# A helical minibinder against the replication initiator RepC

## The two chains and the site

The target is RepC from Rhizobium, a protein that initiates plasmid replication; the chain shown may be one domain of it.

Target sequence: SLNAGDLGTACPDAMEFIGDVRSDRDLIMGVSRMRGAFGVSASGWEEATREIGALCASATLVYVVQMQTRPAPGSDPIKNAGGYFRAMVRLIKAGQVDLPREIFKMKTVHL

Starting binder, 67 residues: MTAEEQRREIVRTLHELLELGVDEEQDAIVLLHRELISDPDADARLSEFRRRAEEIRERIVERLRRA

Co-folded model of the target and the binder:
Amino acid sequence: SLNAGDLGTACPDAMEFIGDVRSDRDLIMGVSRMRGAFGVSASGWEEATREIGALCASATLVYVVQMQTRPAPGSDPIKNAGGYFRAMVRLIKAGQVDLPREIFKMKTVHL
Amino acid sequence: MTAEEQRREIVRTLHELLELGVDEEQDAIVLLHRELISDPDADARLSEFRRRAEEIRERIVERLRRA
């Protein structure tokens, strides 16, 4: 499952932008506050929250921001983070992306 | 061309295609990107990933031609 602790390990650079997060509620509030800085409109955020829930939407944006900030080895940074986020939300809703599994994999890259 | 150079080229292509903002193809682009960067065996499949990225490009070109 998703939680703020796992995100701190998997997405350390993104979590620094969010600030001090000690709970899932802190995560949701922090990401909601920062979403505009990462190209996610208020309506896009509301839709994401409605479609996959606030915690999952928050984790998704944190993950996208991490990839934008420190892309995978041999990759270029994401230029259209908002578009990537919206597609990720749809893929997660459709069951085509397993976000908890992707976060788990990212944790092992940073260890 | 090394595997790293091939991967970087494919990723660059996917980001360029995503930037075009063709809604009908966004999900396919992101899914392919997720498969490419998350699959530990991705380097063995780079020819397949390149072909799939080019197929997406072709669909985008065709959609833009019809608009």
């Amino acid at each position: 499952s998703l939680n703020a602790g796992d995100l701190g390990t998997a997405c350390p650079d993104a979590m620094e932008f969010i600030g001090d997060v000690r709970s899932d509620r802190d995560l949701i509030m922090g990401v909601s506050r920062m979403r505009g800085a990462f190209g996610v409109s208020a309506s896009g955020w509301e839709e994401a929250t409605r479609e996959i829930g606030a915690l999952c939407a928050s984790a998704t944006l944190v993950y996208v921001v991490q990839m934008q900030t420190r892309p995978a080895p041999g990759s270029d940074p994401i230029k259209n983070a908002g578009g990537y986020f919206r597609a990720m939300v749809r893929l997660i809703k459709a069951g085509q992306v397993d976000l908890p599994r992707e976060i788990f994999k990212m944790k092992t890259v940073h260890l | 061309m090394t595997a790293e150079e091939q991967r970087r080229e494919i990723v660059r292509t996917l980001h360029e295609l995503l930037e075009l903002g063709v809604d009908e193809e966004q999900d396919a682009i992101v899914l392919l990107h997720r498969e490419l960067i998350s699959d530990p065996d991705a380097d063995a499949r780079l020819s397949e990933f390149r072909r799939r990225a080019e197929e997406i490009r072709e669909r985008i070109v065709e959609r833009l031609r019809r608009a």

Everything here is computed, the structures as well as the outcomes: a model's confidence in the interface stands in for binding, and nothing has been measured.

The site combines target helices and a loop. The helices offer Tyr63, Met67, Tyr84, Ala87, Met88 and Leu91, with charged Arg90, Glu102 and Lys105 among them. The loop runs from Ala72 to Asn80.

The binder's helix 1 lies along the loop. Its Arg8 and Val11 contact the target's Gly74 and Ser75, and its His15 reaches Asp76 and Ile78. Helix 2 covers the target's helices: the binder's Val30 sits against Tyr84, Ala87, Met88 and Leu91, Asp27 pairs with Arg90, and Arg34 with Glu102. This design is the first baseline.

## Helix 2 against Tyr84, Arg90 and Leu91

The first candidate combines R12Y, E19K and V30S. The modelled interface deteriorates severely, and the baseline stays. Binder Val30 has four target neighbours, while Arg12 and Glu19 make only light contact with the loop. The model no longer settles on a trustworthy pose, so no new contacts can be read. Serine is smaller and more polar than valine, which probably suits this nonpolar patch less well, but the three changes are not separated.

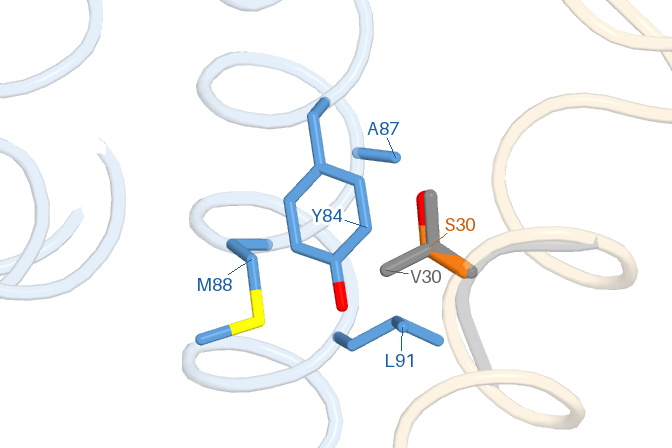
V30S, laid onto the earlier design's pose, with target residues Tyr84, Ala87, Met88 and Leu91; the old side chain is gray, the new one orange and the target blue. Only one of the repeated predictions is pictured each time, with dashes for its possible hydrogen bonds; only those that persist from model to model count as bonds in the text.

The next candidate carries V30R and S38D. It is predicted to weaken binding greatly, so the baseline is unchanged. Binder Ser38 had hydrogen bonds with the target's Glu102 and, through its own backbone, Lys105. No reliable pose remains to show what replaces them. Arginine probably brings unwelcome charge to Val30's nonpolar surroundings, though the effect of S38D cannot be told apart.

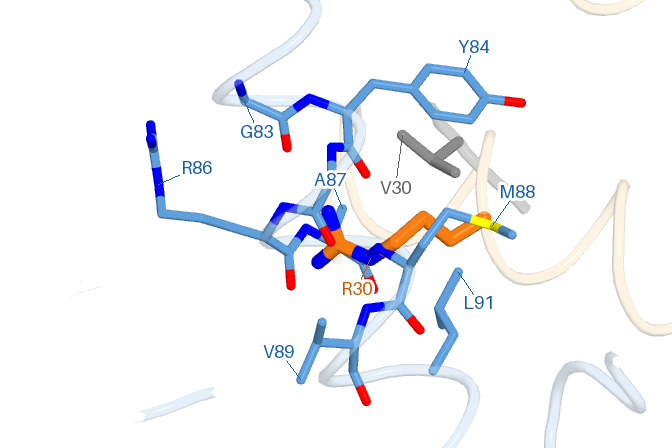
V30R, laid onto the earlier design's pose, near target residues Tyr84, Ala87, Met88 and Leu91.

D27Y comes alone. Computed binding goes down steeply, and the baseline holds. Binder Asp27 forms a salt bridge with the target's Arg90; tyrosine has no negative charge to offer in return. Losing that pairing is the likely reason, although the model gives no dependable pose to confirm it.

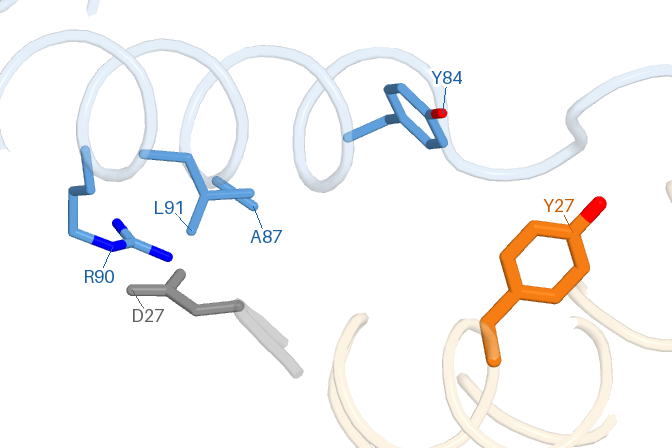
D27Y, laid onto the earlier design's pose, with target residues Tyr84, Ala87, Arg90 and Leu91.

Another single change, Q26W, sits one residue earlier. The modelled interface deteriorates plainly, and the baseline remains. Binder Gln26 hydrogen-bonds to the target's Arg90. Tryptophan is much bulkier and less polar, perhaps a poor trade here, but the predicted pose is too uncertain to show where it goes.

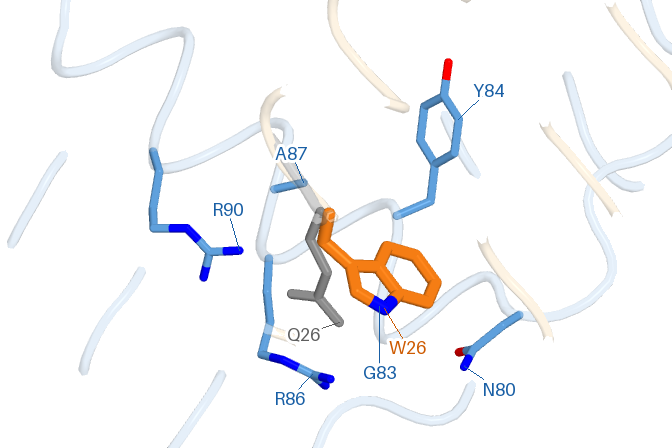
Q26W near target residues Gly83, Tyr84, Ala87 and Arg90.

## The start of helix 1, and positions 30 and 33

E4Q and R12M are tried together. Computed binding goes down, and the baseline is kept. Binder Glu4 had only a light contact with the target's Gly74, and Gln4 has no steady one. Met12 stays near Asp76 much as Arg12 did, while binder His15 loses its contact with Ile78. Both changes remove a charge, but these small shifts do not clearly explain the drop.

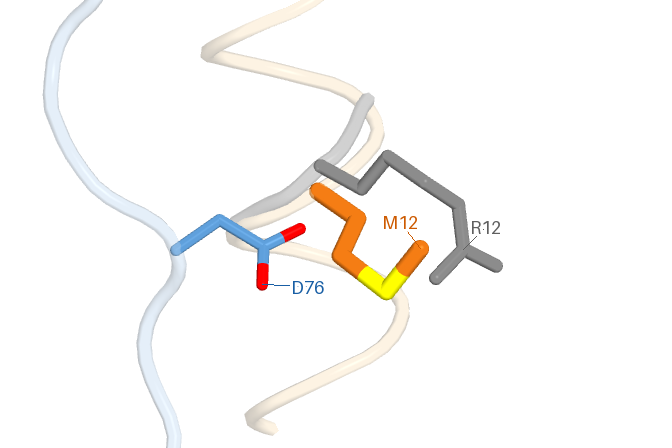
R12M beside the target's Asp76.

The next candidate pairs E4D with H33T. It is predicted to weaken binding badly, leaving the baseline in place. Binder His33 both hydrogen-bonds to the target's Tyr84 and rests against it. Threonine is smaller and has no aromatic ring, so it probably covers Tyr84 less well. There is no credible pose to check this against, and E4D changes at the same time.

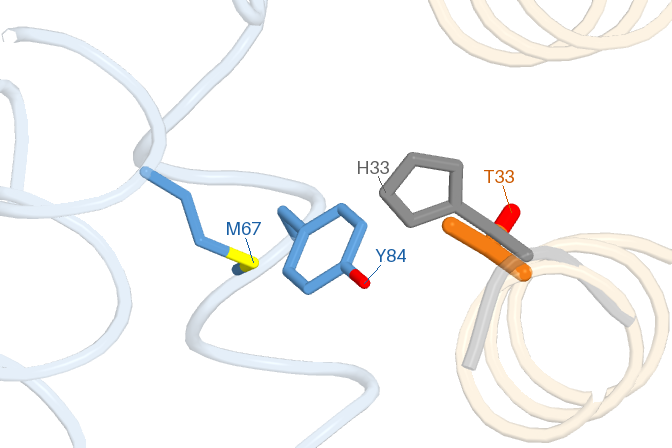
H33T, laid onto the earlier design's pose, with target residues Met67 and Tyr84.

R8K and V30T follow. The modelled interface collapses, and the baseline does not move. Lysine keeps the positive charge of binder Arg8, which contacts the target's Gly74. Threonine is close to valine in size but more polar, a likely handicap beside Ala87, Met88 and Leu91. Without a trusted pose, the two effects stay tangled.

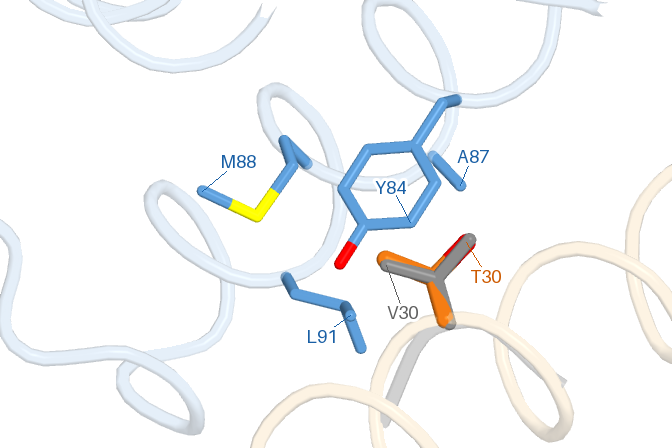
V30T, laid onto the earlier design's pose, with target residues Tyr84, Ala87, Met88 and Leu91.

## Position 34 and the middle of helix 2

Here R34L is joined by V61I. Computed binding goes up, and this candidate becomes the baseline. Binder Arg34 had a salt bridge with the target's Glu102 and a hydrogen bond to Tyr63. Leu34 gives up both, keeps contact with Tyr63, Tyr84 and Met88, and adds Met67 and Val97. A nonpolar side chain appears to suit these neighbours better. Residue 61 has no steady target contact before or after, but its contribution was not tested separately.

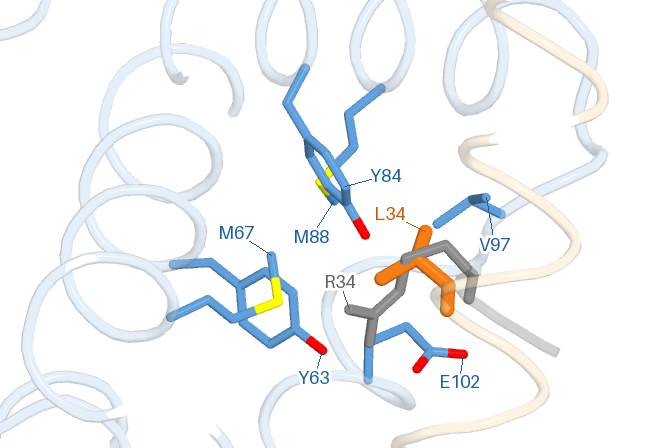
R34L among target residues Tyr63, Met67, Tyr84, Met88, Val97 and Glu102.

On this new baseline, D27H and V30L are made together. They are predicted to weaken binding severely, and the baseline stands. Binder Asp27 still pairs with the target's Arg90, and Val30 still touches Tyr84, Ala87 and Leu91. Histidine lacks aspartate's negative charge, a probable cost opposite Arg90. Leucine keeps position 30 nonpolar but is larger; with no firm pose, its share is unknown.

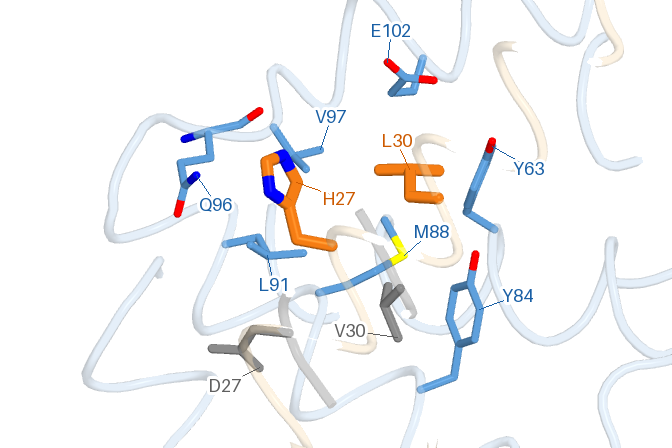
D27H and V30L, laid onto the earlier design's pose, near target residues Tyr84, Met88 and Leu91.

## The loop, and positions 26 and 37

V11I, Q26R and I37L form the next candidate. The modelled interface deteriorates, so the baseline is retained. Ile11 keeps the contact with the target's Ser75, and Leu37 moves onto Ala72. Arg26 lies against Gly83 and Ala87 but close to Arg86 and Arg90. That crowding of positive charge is a plausible cost, though three changes share the result.

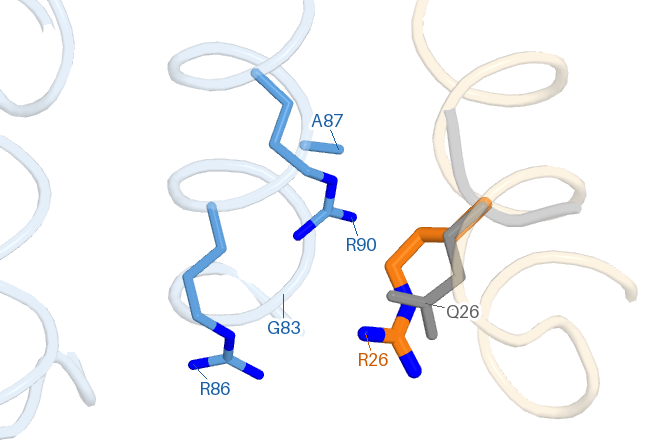
Q26R near target residues Gly83, Arg86, Ala87 and Arg90.

E4A, V11M and E19R are combined next. Computed binding goes down sharply, with no change of baseline. Met11 still sits on the target's Ser75. Binder Glu19, however, had been resting against Lys79, and Arg19 has no steady contact. Replacing a negative charge with a positive one near a lysine probably hurts, but the other two changes may contribute.

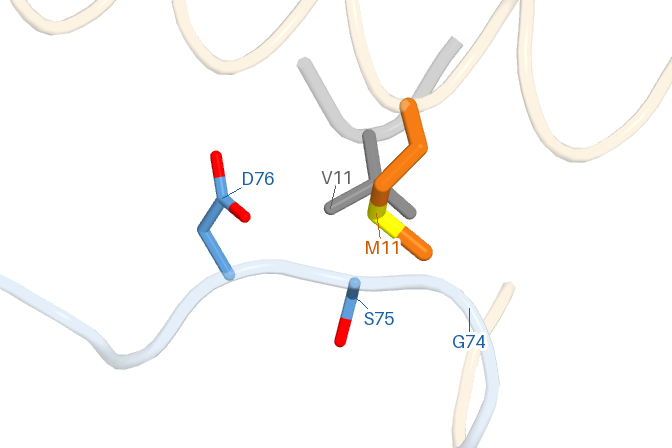
V11M with target residues Gly74, Ser75 and Asp76.

E4L and I37L make up the following candidate. It is predicted to weaken binding, and the baseline carries on. Leu4 gains contact with the target's Gly74, and Leu37 lightly meets Met67 and Ser75. Binder His15 and Leu18 also regain contacts with Ile78 and Asn80, while Leu34 loses Met67. On balance, these contacts do not explain the decline.

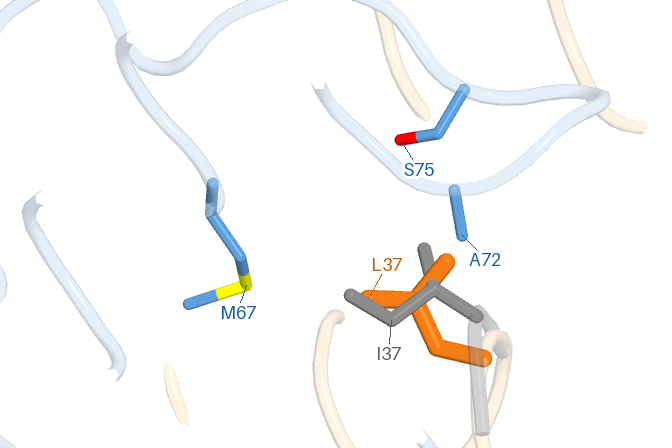
I37L near target residues Met67, Ala72 and Ser75.

## Position 18, its helix 1 neighbour, and helix 3

L18F is made alone. The modelled interface improves greatly, and the baseline now carries Phe18. Binder Leu18 had only brushed the target's Tyr84; Phe18 sits firmly against Asn80, Gly83 and Tyr84. Its larger aromatic side chain probably fills this spot better. Elsewhere, binder Arg12 gains a salt bridge with Asp76, and His15 a hydrogen bond to the backbone of Pro77.

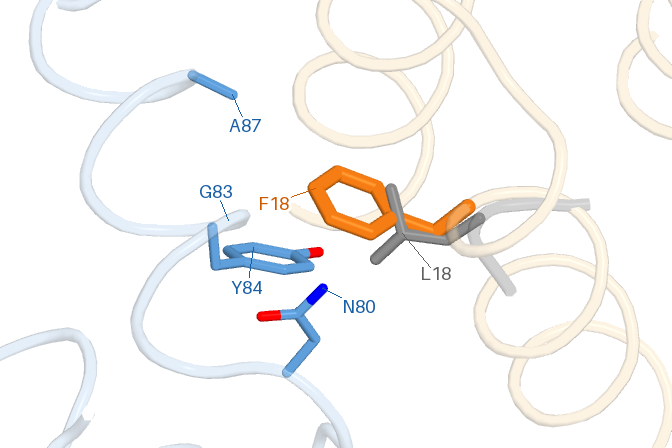
L18F with target residues Asn80, Gly83, Tyr84 and Ala87.

R12P changes that same Arg12. Computed binding falls drastically, and the baseline is untouched. Pro12 has no steady target contact, the salt bridge with Asp76 is gone, and the whole pose shifts. Binder Glu4 and His15 lose loop contacts too. Proline generally fits poorly inside a helix, which may account for the disturbance.

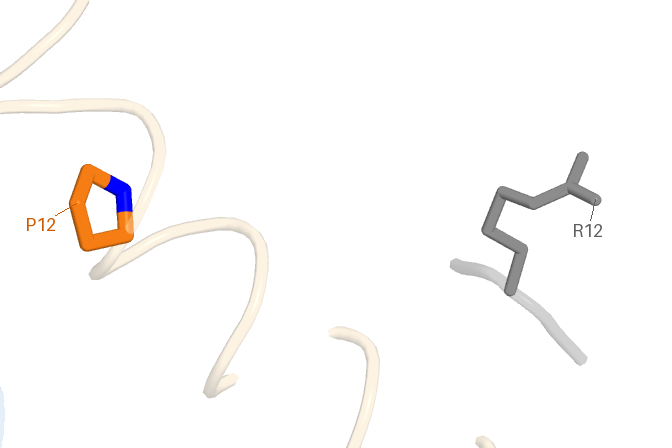
R12P, with the old binder laid onto the new pose and no target residue close enough to draw.

E58A is a single change on helix 3. Computed binding holds level, and the baseline is not replaced. Neither Glu58 nor Ala58 has a steady target contact, which fits the lack of any real effect.

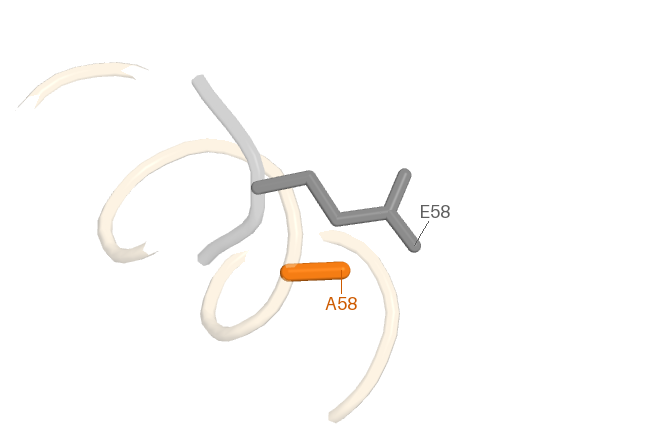
E58A on binder helix 3, with no target residue close enough to draw.

## The acidic residues facing Arg90

D23E and D27L are tested together. The modelled interface deteriorates severely, and the baseline persists. Binder Asp23 and Asp27 each form a salt bridge with the target's Arg90, and Asp23's backbone adds a hydrogen bond. Glutamate preserves the charge at 23, whereas leucine removes it at 27, probably the more serious loss. The model offers no sound pose to decide between them.

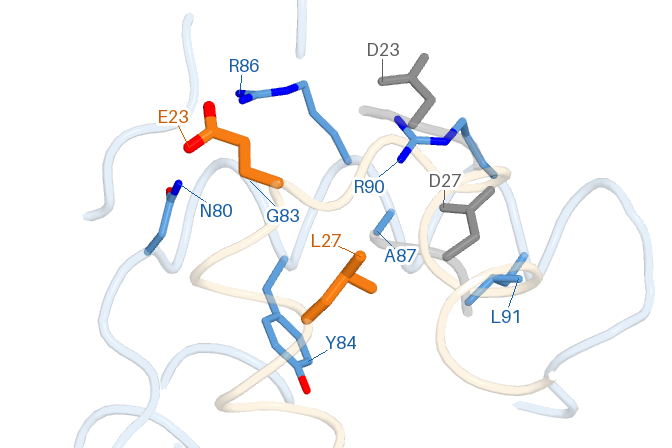
D23E and D27L, laid onto the earlier design's pose, near target residues Arg86, Ala87, Arg90 and Leu91.

The companion change at 27 is different in the next candidate, D27N with V30Q. This pair is predicted to weaken binding drastically, and the baseline survives. Asparagine is close to aspartate in size but uncharged, so the salt bridge with the target's Arg90 is probably missed. Glutamine also puts a polar group where Val30 met Tyr84, Met88 and Leu91. No believable pose separates the two.

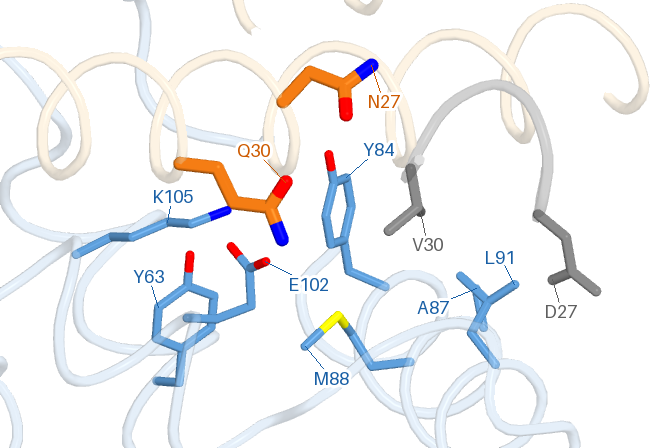
D27N and V30Q, laid onto the earlier design's pose, near target residues Tyr84, Ala87, Met88 and Leu91.

## Helix 1 along the loop

E4R, H15F and E16D arrive together. Computed binding goes up, and the candidate becomes the baseline. Binder His15 had hydrogen bonds to the backbone of the target's Asp76 and Pro77. Phe15 gives these up but lies against Asp76, Pro77 and Ile78. Asp16 gains a salt bridge with Lys79, where Glu16 had no steady contact. Arg4 touches Pro73 and Gly74 only lightly. Broader nonpolar contact from Phe15 may help, but the gain belongs to all three changes.

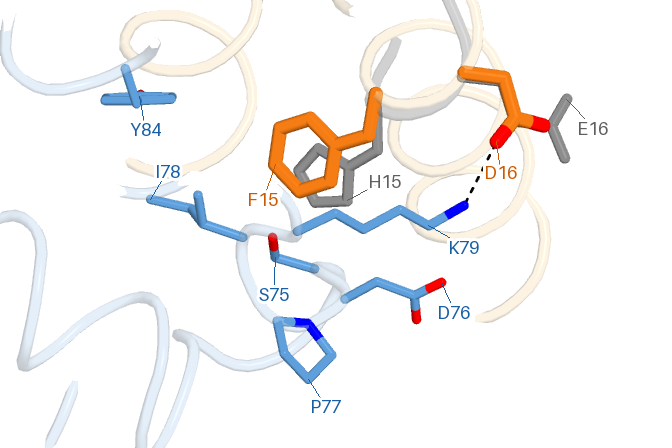
H15F and E16D with target residues Asp76, Pro77, Ile78 and Lys79.

The best design overall is this last baseline, with a modelled interface far stronger than the starting one. It combines R34L, V61I, L18F, E4R, H15F and E16D.

Best design: MTAREQRREIVRTLFDLFELGVDEEQDAIVLLHLELISDPDADARLSEFRRRAEEIRERIIERLRRA

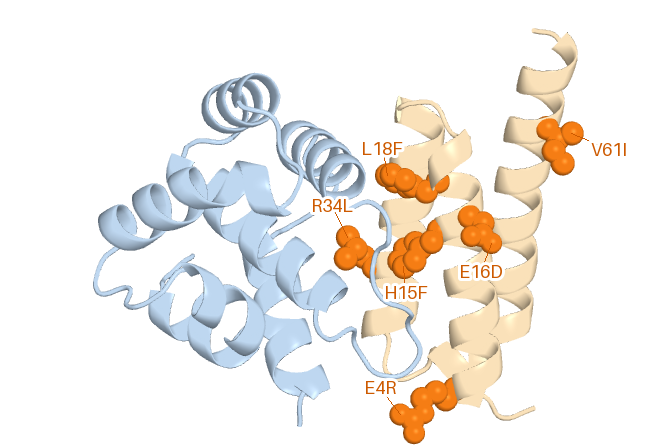
The whole complex, target in pale blue and binder in pale orange, with the side chains that differ from the start as orange spheres.

## What this target wants from a binder

The predictions favor an aromatic residue at binder position 18, against the target's Asn80, Gly83 and Tyr84. This is the clearest lesson, because L18F was made alone. Phenylalanine at 15 looks useful along Asp76 to Ile78, and aspartate at 16 can meet Lys79, though both arrived with E4R.

Opposite the target's Arg90, they favor keeping aspartate at 27. Tyrosine failed there alone in the model, and histidine, leucine and asparagine failed in combinations. Asp23 also pairs with Arg90 and seems worth keeping, on thinner evidence. At 26, the bulk of tryptophan and the added positive charge of arginine both look unhelpful.

Valine is the safest choice at 30, beside Tyr84, Ala87 and Leu91. Serine, arginine, threonine, leucine and glutamine all accompanied steep predicted losses, but never alone. Leucine at 34 suits the nonpolar surroundings of Tyr63 and Val97, with the small reservation that V61I came with it.

Along the loop, arginine at 12 can pair with Asp76, and proline there is best avoided. Positive charge at 19, near Lys79, also looks risky, though it was only tried in company. Position 58, away from the target, appears free to vary, at least to alanine.